# An antibody against HypA, design by design

The binder covers a face of HypA built mainly from two helices and the loops beside them. Greasy side chains lie among many acidic ones and a few arginines, so a good partner has to satisfy both oil and charge. The target is the hydrogenase maturation nickel metallochaperone HypA from Atribacterota, a protein that helps deliver nickel to hydrogenase enzymes. The binder is an antibody Fv, a heavy-chain and a light-chain variable domain. Every structure here is predicted, and every outcome is computed from such structures, not measured.

Target sequence: MHELRLVREVFEDLLRRGEAEGLQRITRVYLRMGDFTEIDPEVLRYFFTEESRGTILEGAELVIEHSPLRELRLLSFEGE

Starting binder: VH: EVQLQQSGAELVKPGASVKLSCTASGFNIRNLVLHWVKQRPEQGLEWIGRIAFRNGKTKYDPKFQGKATITADTSSNTAYLQLSSLTSEDTAVYYCARLFLDNYWGQGTTLTVSS VL: DIVLTQSQKFMSTSVGDRVSVTCKASQNVKKYLAWYQQKPGQSPKALIYSPTLYDSGVPDRFTGSGSGTDFTLTISNVQSEDLAEYFCQQLYNEFYTFGGGTKLEIK

This is the structural model for those sequences.
Amino acid sequence: MHELRLVREVFEDLLRRGEAEGLQRITRVYLRMGDFTEIDPEVLRYFFTEESRGTILEGAELVIEHSPLRELRLLSFEGE
Amino acid sequence: EVQLQQSGAELVKPGASVKLSCTASGFNIRNLVLHWVKQRPEQGLEWIGRIAFRNGKTKYDPKFQGKATITADTSSNTAYLQLSSLTSEDTAVYYCARLFLDNYWGQGTTLTVSS
Amino acid sequence: DIVLTQSQKFMSTSVGDRVSVTCKASQNVKKYLAWYQQKPGQSPKALIYSPTLYDSGVPDRFTGSGSGTDFTLTISNVQSEDLAEYFCQQLYNEFYTFGGGTKLEIK
């Protein structure tokens, strides 16, 4: 499985939801992340930071909690 | 069903300027960030810079400061690469692209700078 | 300024063989390096963000390895459709430097 696809899907979901809510920016994102072989929280934060440049997600803080399941799940987000 | 459609080949003289275009479709324009990349057969690929459609903010590789100017027109979903004071070193194929997780490249525009 | 050097400018191999394309960074880029494939007449296509495959369309015979300054793209069981030029790209800083490329011929 290509674990970067999961990161892309979460990122796209956030952009879609933030636009649907009419947000000017998203300031904080809450994620639940299990154990993977290719990605970890550090890699996730890196790709998220780079991909968010120029979007409503730029500068958003990622709050990542551990999951006992092999998942990457968007829990909630905050914005203005 | 995304597409990055680039303008056609250009043949220009040294000292002139040229403006290349890249029109995006199938993207969320408000969150679109486009990159420009130069390719020469002997030099490989060189990142030129990027532009965010949301606010027009750019970033350039220092080697292209003063040579390249990147702009965008959100009403036409089009980004532009302007190259000034052309020399033979500017002869290349120029790509517009999305990089990182949403990786997609235009077809390229050949620029030939010749006397 | 991060410089990526692909010292192999040209390589020739045969179908079924194993080849390794190398990329050396002028400074530590951790694991943030990508590999691209460009077939004749086509635009570049992302293969790998080291060590992971970009998407499921990339054959498992492509693998990326390395960290820090020394990186390798390995193609196992080379196929005729792997005839292409291969580029590395650093993703460590916002200038996204590319290597000079390695052309692979299949005989």

Residues are numbered sequentially along each chain shown. In the starting model, heavy-chain Leu101 sits at the center, packed among the target's Leu4, Val7, Arg8, Phe47 and Glu51. Around it, heavy-chain Arg98 pairs with target Glu51, heavy-chain Asn31 reaches target Glu19, and light-chain Lys31 and Glu94 form salt bridges with target Asp40 and Arg53. Heavy-chain Asp102 lies near target Glu12, acid beside acid.

## 1. Heavy-chain Ala52Val with light-chain Tyr96His

Next to the running best, here the starting binder, the Ala52Val and Tyr96His variant is predicted to bind the target worse. Heavy-chain Ala52, in CDR-H2, packs on target Gly54; light-chain Tyr96, in CDR-L3, hydrogen-bonds to target Glu50. The new model is too uncertain to show what replaces these contacts. Valine's extra bulk beside Gly54 may be unwelcome, but the pair cannot be separated. The starting binder stays the running best.

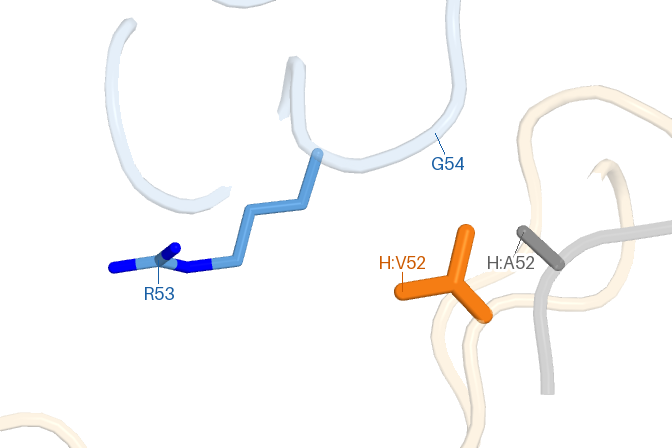
Close-up of heavy-chain Ala52Val, old side chain gray and new one orange, with target Arg53 and Gly54 in blue. The close-ups each come from a single predicted structure, whose polar contacts are dashed; the text follows the consensus of the predictions, so the two can differ.

## 2. Heavy-chain Phe100His with light-chain Glu94Gln

In the Phe100His and Glu94Gln variant, the interaction with the target is predicted to be weakened. Heavy-chain Phe100, in CDR-H3, packs on target Glu50, while light-chain Glu94, in CDR-L3, packs on target Arg53 and forms a salt bridge with it. Glutamine has no charge, so that salt bridge cannot survive, which probably contributes to the loss. The model gives no dependable new contacts, and the share due to histidine is unknown. The running best is unchanged.

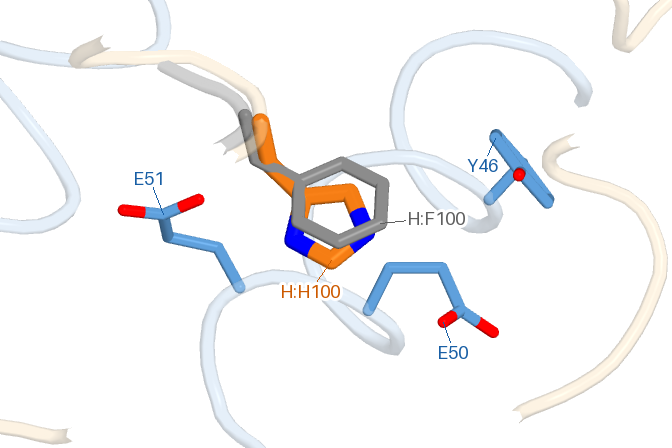
Close-up of heavy-chain Phe100His, with target Tyr46, Glu50 and Glu51.

## 3. Heavy-chain Phe100Ile with heavy-chain Leu101Gln

The likely effect of Phe100Ile and Leu101Gln is that predicted binding gets weaker. Both changes fall in CDR-H3. Leu101 is the greasy center of the interface, and its backbone also hydrogen-bonds to target Arg8 and Glu51; Phe100 beside it leans on target Glu50. A polar glutamine is probably a poor match for the pocket that holds leucine, though the model is too unsettled to confirm this and isoleucine may share the blame. The starting binder is kept.

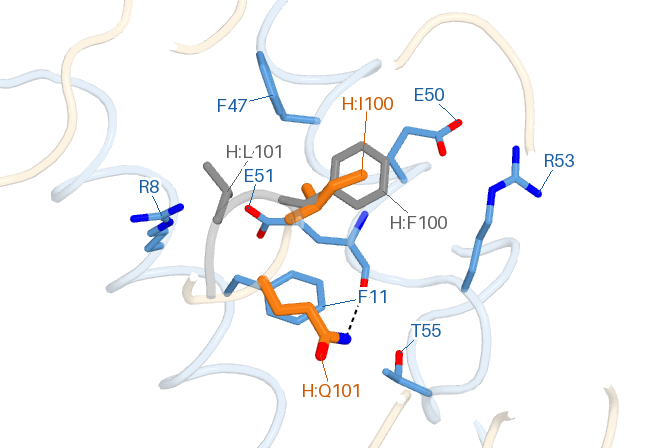
Close-up of heavy-chain Leu101Gln and Phe100Ile, with target Arg8, Phe11, Phe47, Glu50, Glu51, Arg53 and Thr55.

## 4. Light-chain Tyr54Met

Adding Tyr54Met to the binder should, by prediction, make binding no different. Light-chain Tyr54, in CDR-L2, only brushes target Arg8, and methionine makes equally slight contact with target Met1 and Leu4. Small packing gains by heavy-chain Arg30 on target Glu19 and heavy-chain Arg54 on target Thr55 do not shift the result. A side chain with so little contact probably has little to lose. The change is not carried forward.

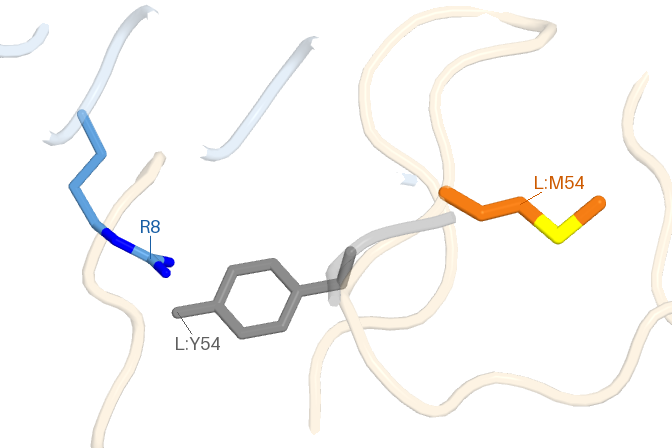
Close-up of light-chain Tyr54Met, with target Arg8.

## 5. Heavy-chain Val33His and Leu101Tyr with light-chain Asp55Asn

If Val33His, Leu101Tyr and Asp55Asn are introduced into the binder together, binding to the target is predicted to weaken. Heavy-chain Val33, in CDR-H1, packs on target Gly54; heavy-chain Leu101 fills the central greasy site; light-chain Asp55, in CDR-L2, hydrogen-bonds to target His2 through its backbone. No new contact can be read with confidence. Tyrosine is much larger than leucine and may not fit the central site, but three changes at once leave the cause open. The running best stands.

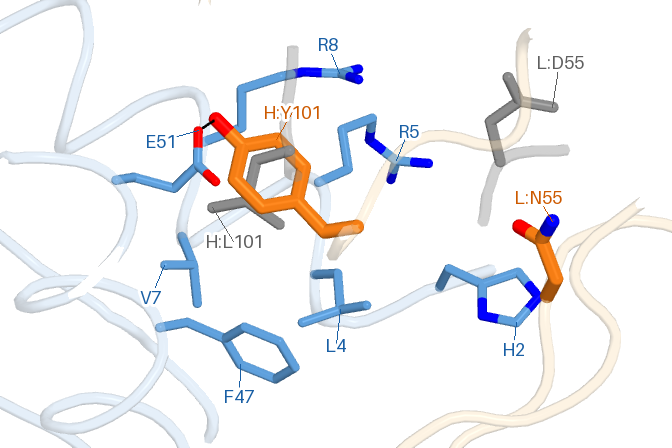
Close-up of heavy-chain Leu101Tyr and light-chain Asp55Asn, with target His2, Leu4, Arg5, Val7, Arg8, Phe47 and Glu51.

## 6. Light-chain Ser56Ile

Ser56Ile likely makes the binder, relative to the running best, neither tighter nor looser in predicted binding. Light-chain Ser56 sits at the edge of CDR-L2 with only a faint contact to target His2, and isoleucine has the same faint contact. The added greasy surface probably finds nothing to cover here. The starting binder remains in place.

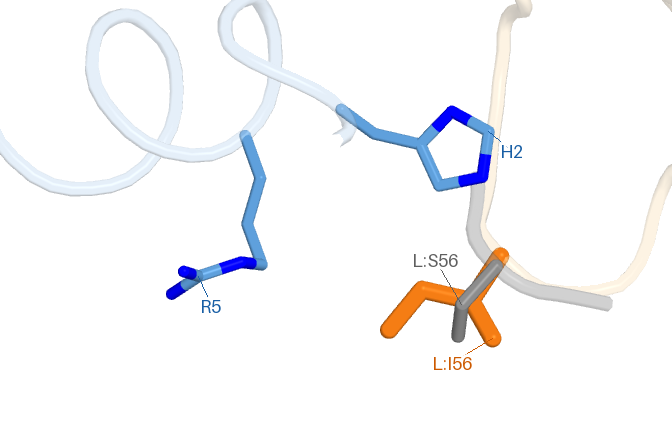
Close-up of light-chain Ser56Ile, with target His2 and Arg5.

## 7. Heavy-chain Arg50Ala with light-chain Glu94Asp

Next to the running best, the Arg50Ala and Glu94Asp variant is predicted to bind the target worse. Heavy-chain Arg50, in CDR-H2, lies near target Arg53, so removing it takes away a like-charge clash. Light-chain Glu94 has a salt bridge to that same Arg53, and aspartate keeps the charge on a shorter side chain. That shorter reach may cost more than the relieved clash returns, but the model is not firm enough to show it. Neither change is kept.

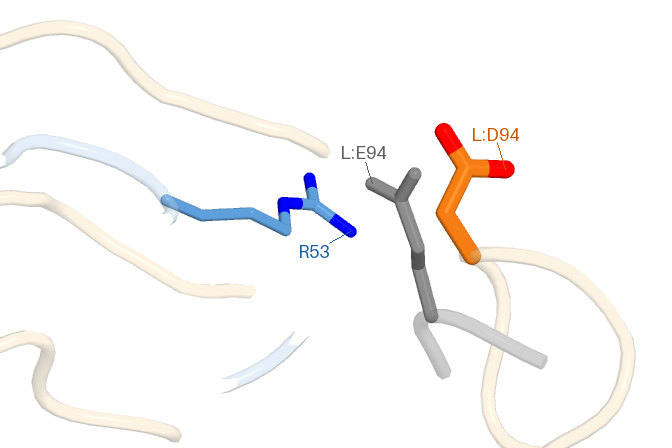
Close-up of light-chain Glu94Asp, with target Arg53.

## 8. Heavy-chain Asp102Asn

In the Asp102Asn variant, the interaction with the target is predicted to be strengthened. Heavy-chain Asp102, in CDR-H3, holds its negative charge close to target Glu12. Asparagine is nearly the same size but neutral, and it hydrogen-bonds to both Glu12 and Glu51. Trading repulsion for hydrogen bonds is the probable reason. Light-chain Asp55 also gains a salt bridge with target Arg8, and heavy-chain Arg54 packs on target Thr55. This design becomes the running best.

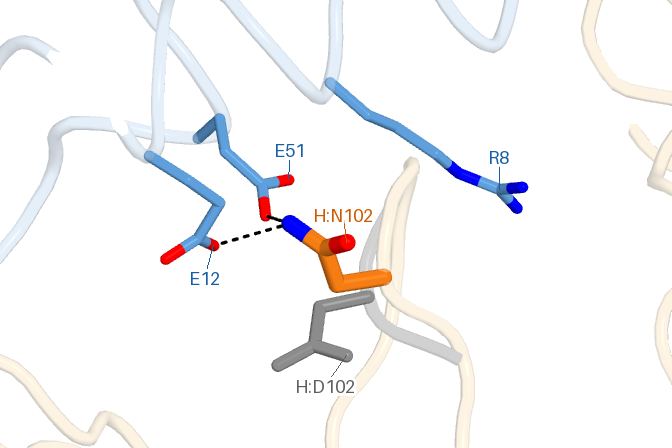
Close-up of heavy-chain Asp102Asn, with target Arg8, Glu12 and Glu51.

## 9. Heavy-chain Asn102Gln

The likely effect of Asn102Gln is that predicted binding gets neither stronger nor weaker. The longer glutamine keeps the hydrogen bond to target Glu12 but loses the one to Glu51, while light-chain Tyr54 picks up packing on target Met1. Both side chains are neutral and polar, which probably explains the similar result. Asn102 stays in the running best.

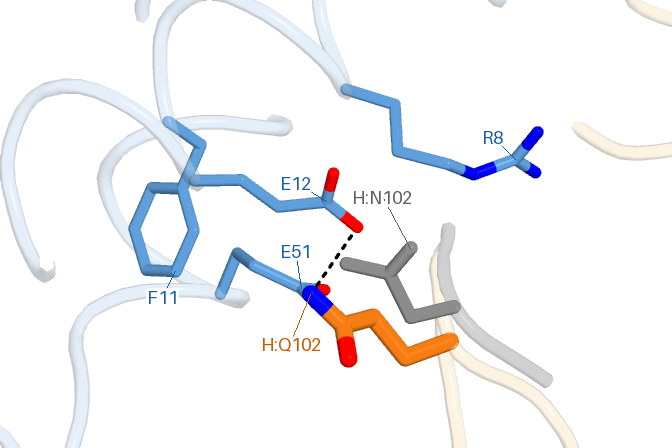
Close-up of heavy-chain Asn102Gln, with target Arg8, Phe11, Glu12 and Glu51.

## 10. Heavy-chain Asn31Gln

Adding Asn31Gln to the binder should, by prediction, make binding tighter. In the running best, heavy-chain Asn31, in CDR-H1, packs on target Leu15 and Thr55 and hydrogen-bonds to the backbone of Ile56. Glutamine keeps that bond, adds one to Glu19, and packs on Leu15, Glu19 and Ile56. Its extra length with the same polar group probably lets it serve both neighbors. Heavy-chain Arg54 also gains hydrogen bonds to the backbone of target Gly54 and Thr55. The change is carried forward.

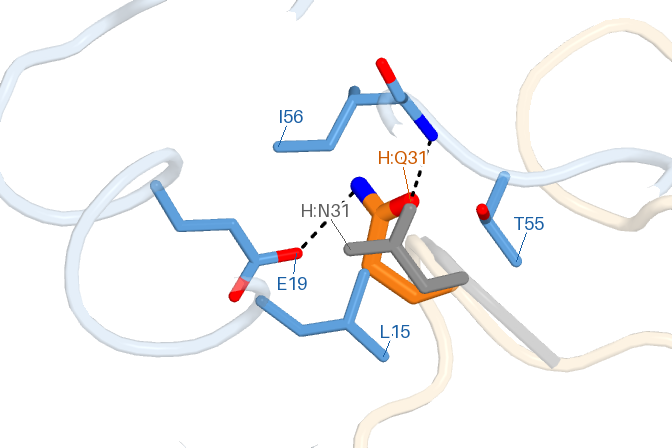
Close-up of heavy-chain Asn31Gln, with target Leu15, Glu19, Thr55 and Ile56.

## 11. Heavy-chain Asn102Phe with light-chain Tyr49Leu and Ser56Ile

If Asn102Phe, Tyr49Leu and Ser56Ile are introduced into the binder together, binding to the target is predicted to improve. Heavy-chain Phe102 gives up hydrogen bonds to target Glu12 and Glu51 but packs on Arg8, Phe11, Glu12 and Glu51. Light-chain Leu49, a framework position, still packs on target Phe47, and light-chain Ile56 now reaches target Arg5. Heavy-chain Arg98 adds a salt bridge with Glu12, while Phe100 loses its packing on Glu50. Phenylalanine's broad greasy surface may help most, but the three changes are not separated. All three join the running best.

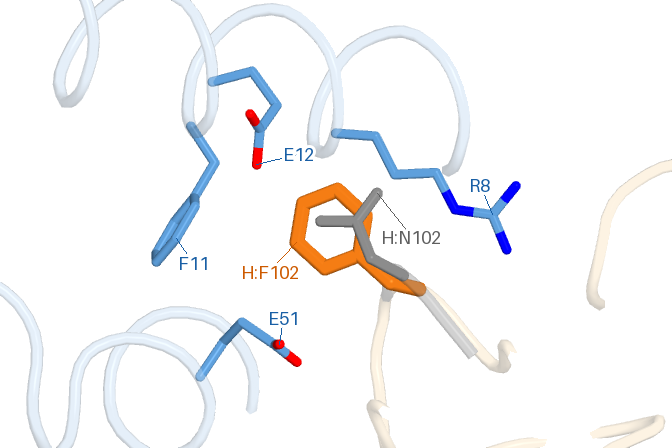
Close-up of heavy-chain Asn102Phe, with target Arg8, Phe11, Glu12 and Glu51.

## 12. Heavy-chain Leu101Ile

Leu101Ile likely makes the binder, relative to the running best, neither tighter nor looser in predicted binding. Isoleucine loses packing on target Phe47 but gains it on Leu4, Arg8 and Phe11, and the backbone hydrogen bonds to Arg8 and Glu51 remain. The two side chains are similar in size and greasiness, which probably makes them interchangeable here. Leu101 is retained.

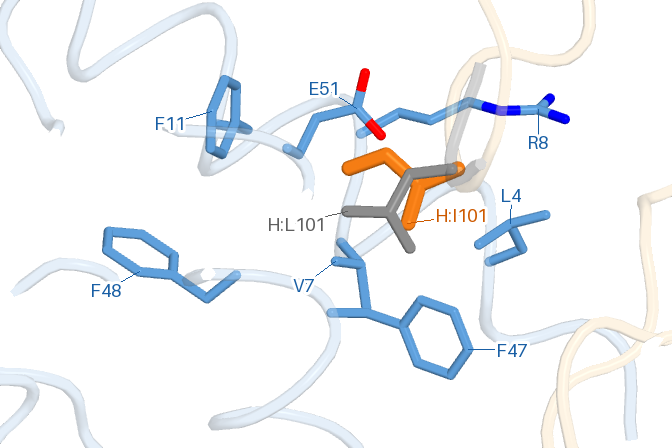
Close-up of heavy-chain Leu101Ile, with target Leu4, Val7, Arg8, Phe11, Phe47, Phe48 and Glu51.

## 13. Heavy-chain Val33Glu with light-chain Leu49Tyr and Tyr96Phe

Next to the running best, the Val33Glu, Leu49Tyr and Tyr96Phe variant is predicted to bind the target worse. Heavy-chain Glu33 gains a salt bridge with target Arg53 in place of packing on Gly54. Light-chain Phe96 has no hydroxyl and so loses the hydrogen bond to target Glu50, a probable part of the cost. Heavy-chain Arg98 also loses its salt bridge with Glu12, and light-chain Ile56 its packing on Arg5. The new salt bridge evidently does not compensate, though no single change can be blamed. The running best is unchanged.

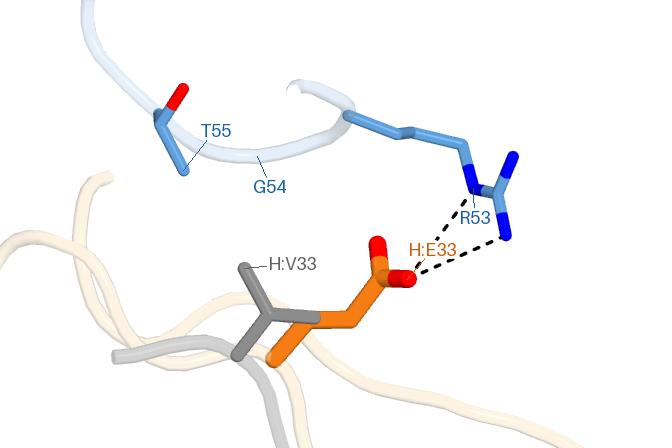
Close-up of heavy-chain Val33Glu, with target Arg53, Gly54 and Thr55.

## 14. Heavy-chain Arg30His

In the Arg30His variant, the interaction with the target is predicted to be preserved. Heavy-chain Arg30, in CDR-H1, has only slight contact with target Glu19, and histidine has much the same. With so little contact on either side of the change, a small effect is unsurprising. Arg30 stays.

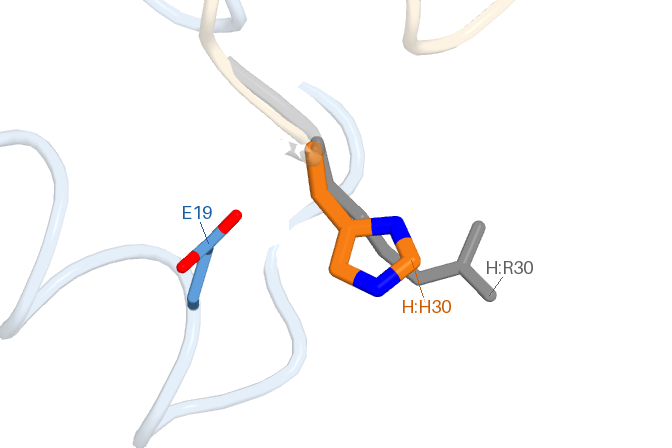
Close-up of heavy-chain Arg30His, with target Glu19.

## 15. Heavy-chain Leu99Ile with heavy-chain Asn103Lys

The likely effect of Leu99Ile and Asn103Lys is that predicted binding gets much stronger. Yet the changed residues, both in CDR-H3, explain little: Ile99 has no steady contact with the target, and Lys103, like Asn103, only skims target Arg8. Nearby, heavy-chain Phe100 gains packing on target Phe47, Glu50 and Glu51, while light-chain Leu49 loses packing on Phe47. The loop may hold Phe100 in a better place, but the contacts do not prove it or divide the credit. Both changes are carried forward.

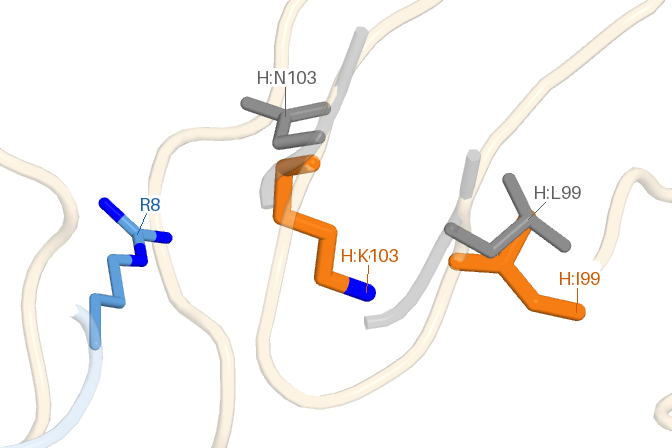
Close-up of heavy-chain Asn103Lys and Leu99Ile, with target Arg8.

## The best design and what this target wants

The last design is the overall best, with predicted binding far better than the starting binder's. It carries heavy-chain Asn31Gln, Leu99Ile, Asp102Phe and Asn103Lys, with light-chain Tyr49Leu and Ser56Ile.

Final binder: VH: EVQLQQSGAELVKPGASVKLSCTASGFNIRQLVLHWVKQRPEQGLEWIGRIAFRNGKTKYDPKFQGKATITADTSSNTAYLQLSSLTSEDTAVYYCARIFLFKYWGQGTTLTVSS VL: DIVLTQSQKFMSTSVGDRVSVTCKASQNVKKYLAWYQQKPGQSPKALILSPTLYDIGVPDRFTGSGSGTDFTLTISNVQSEDLAEYFCQQLYNEFYTFGGGTKLEIK

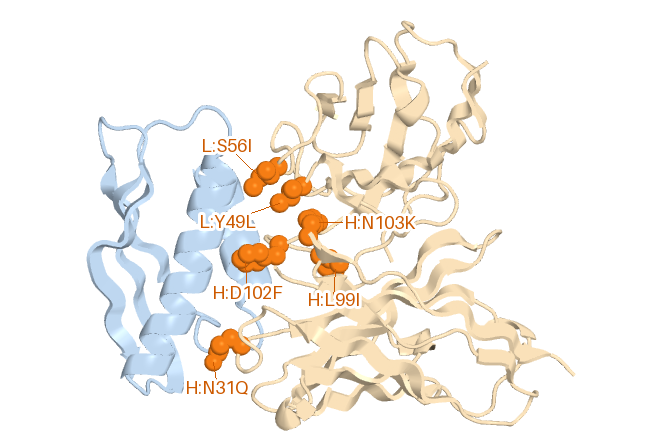
The whole final complex, target pale blue and binder pale orange, with the side chains that differ from the start as orange spheres.

The predictions favor a greasy CDR-H3 tip flanked by charge and hydrogen bonds. Heavy-chain position 101 wants a medium-sized aliphatic side chain: leucine and isoleucine do equally well, while glutamine and tyrosine appear only in weaker combinations. Phe100 is best left aromatic and greasy, since histidine and isoleucine both come with losses, though never alone. Position 102 should not be acidic beside target Glu12; neutral asparagine is better, glutamine matches it, and phenylalanine succeeds in company.

At heavy-chain position 31, a long, neutral, polar glutamine suits target Glu19 and the Ile56 backbone. Arg98 is worth keeping for its salt bridges with Glu12 and Glu51, and light-chain Lys31 for its pairing with Asp40, although neither is tested by a change. Small residues at heavy-chain positions 33 and 52 fit against Gly54, and every replacement tried there falls in a losing combination.

On the light chain, changes at Glu94 and Tyr96 also accompany losses, so caution is reasonable, even though neither residue stands out among the final contacts. Positions with faint contact, such as heavy-chain Arg30 and light-chain Tyr54, tolerate change with little effect. The gain from Leu99Ile and Asn103Lys is the largest puzzle: it suggests that residues beside the contact surface can matter, without showing how.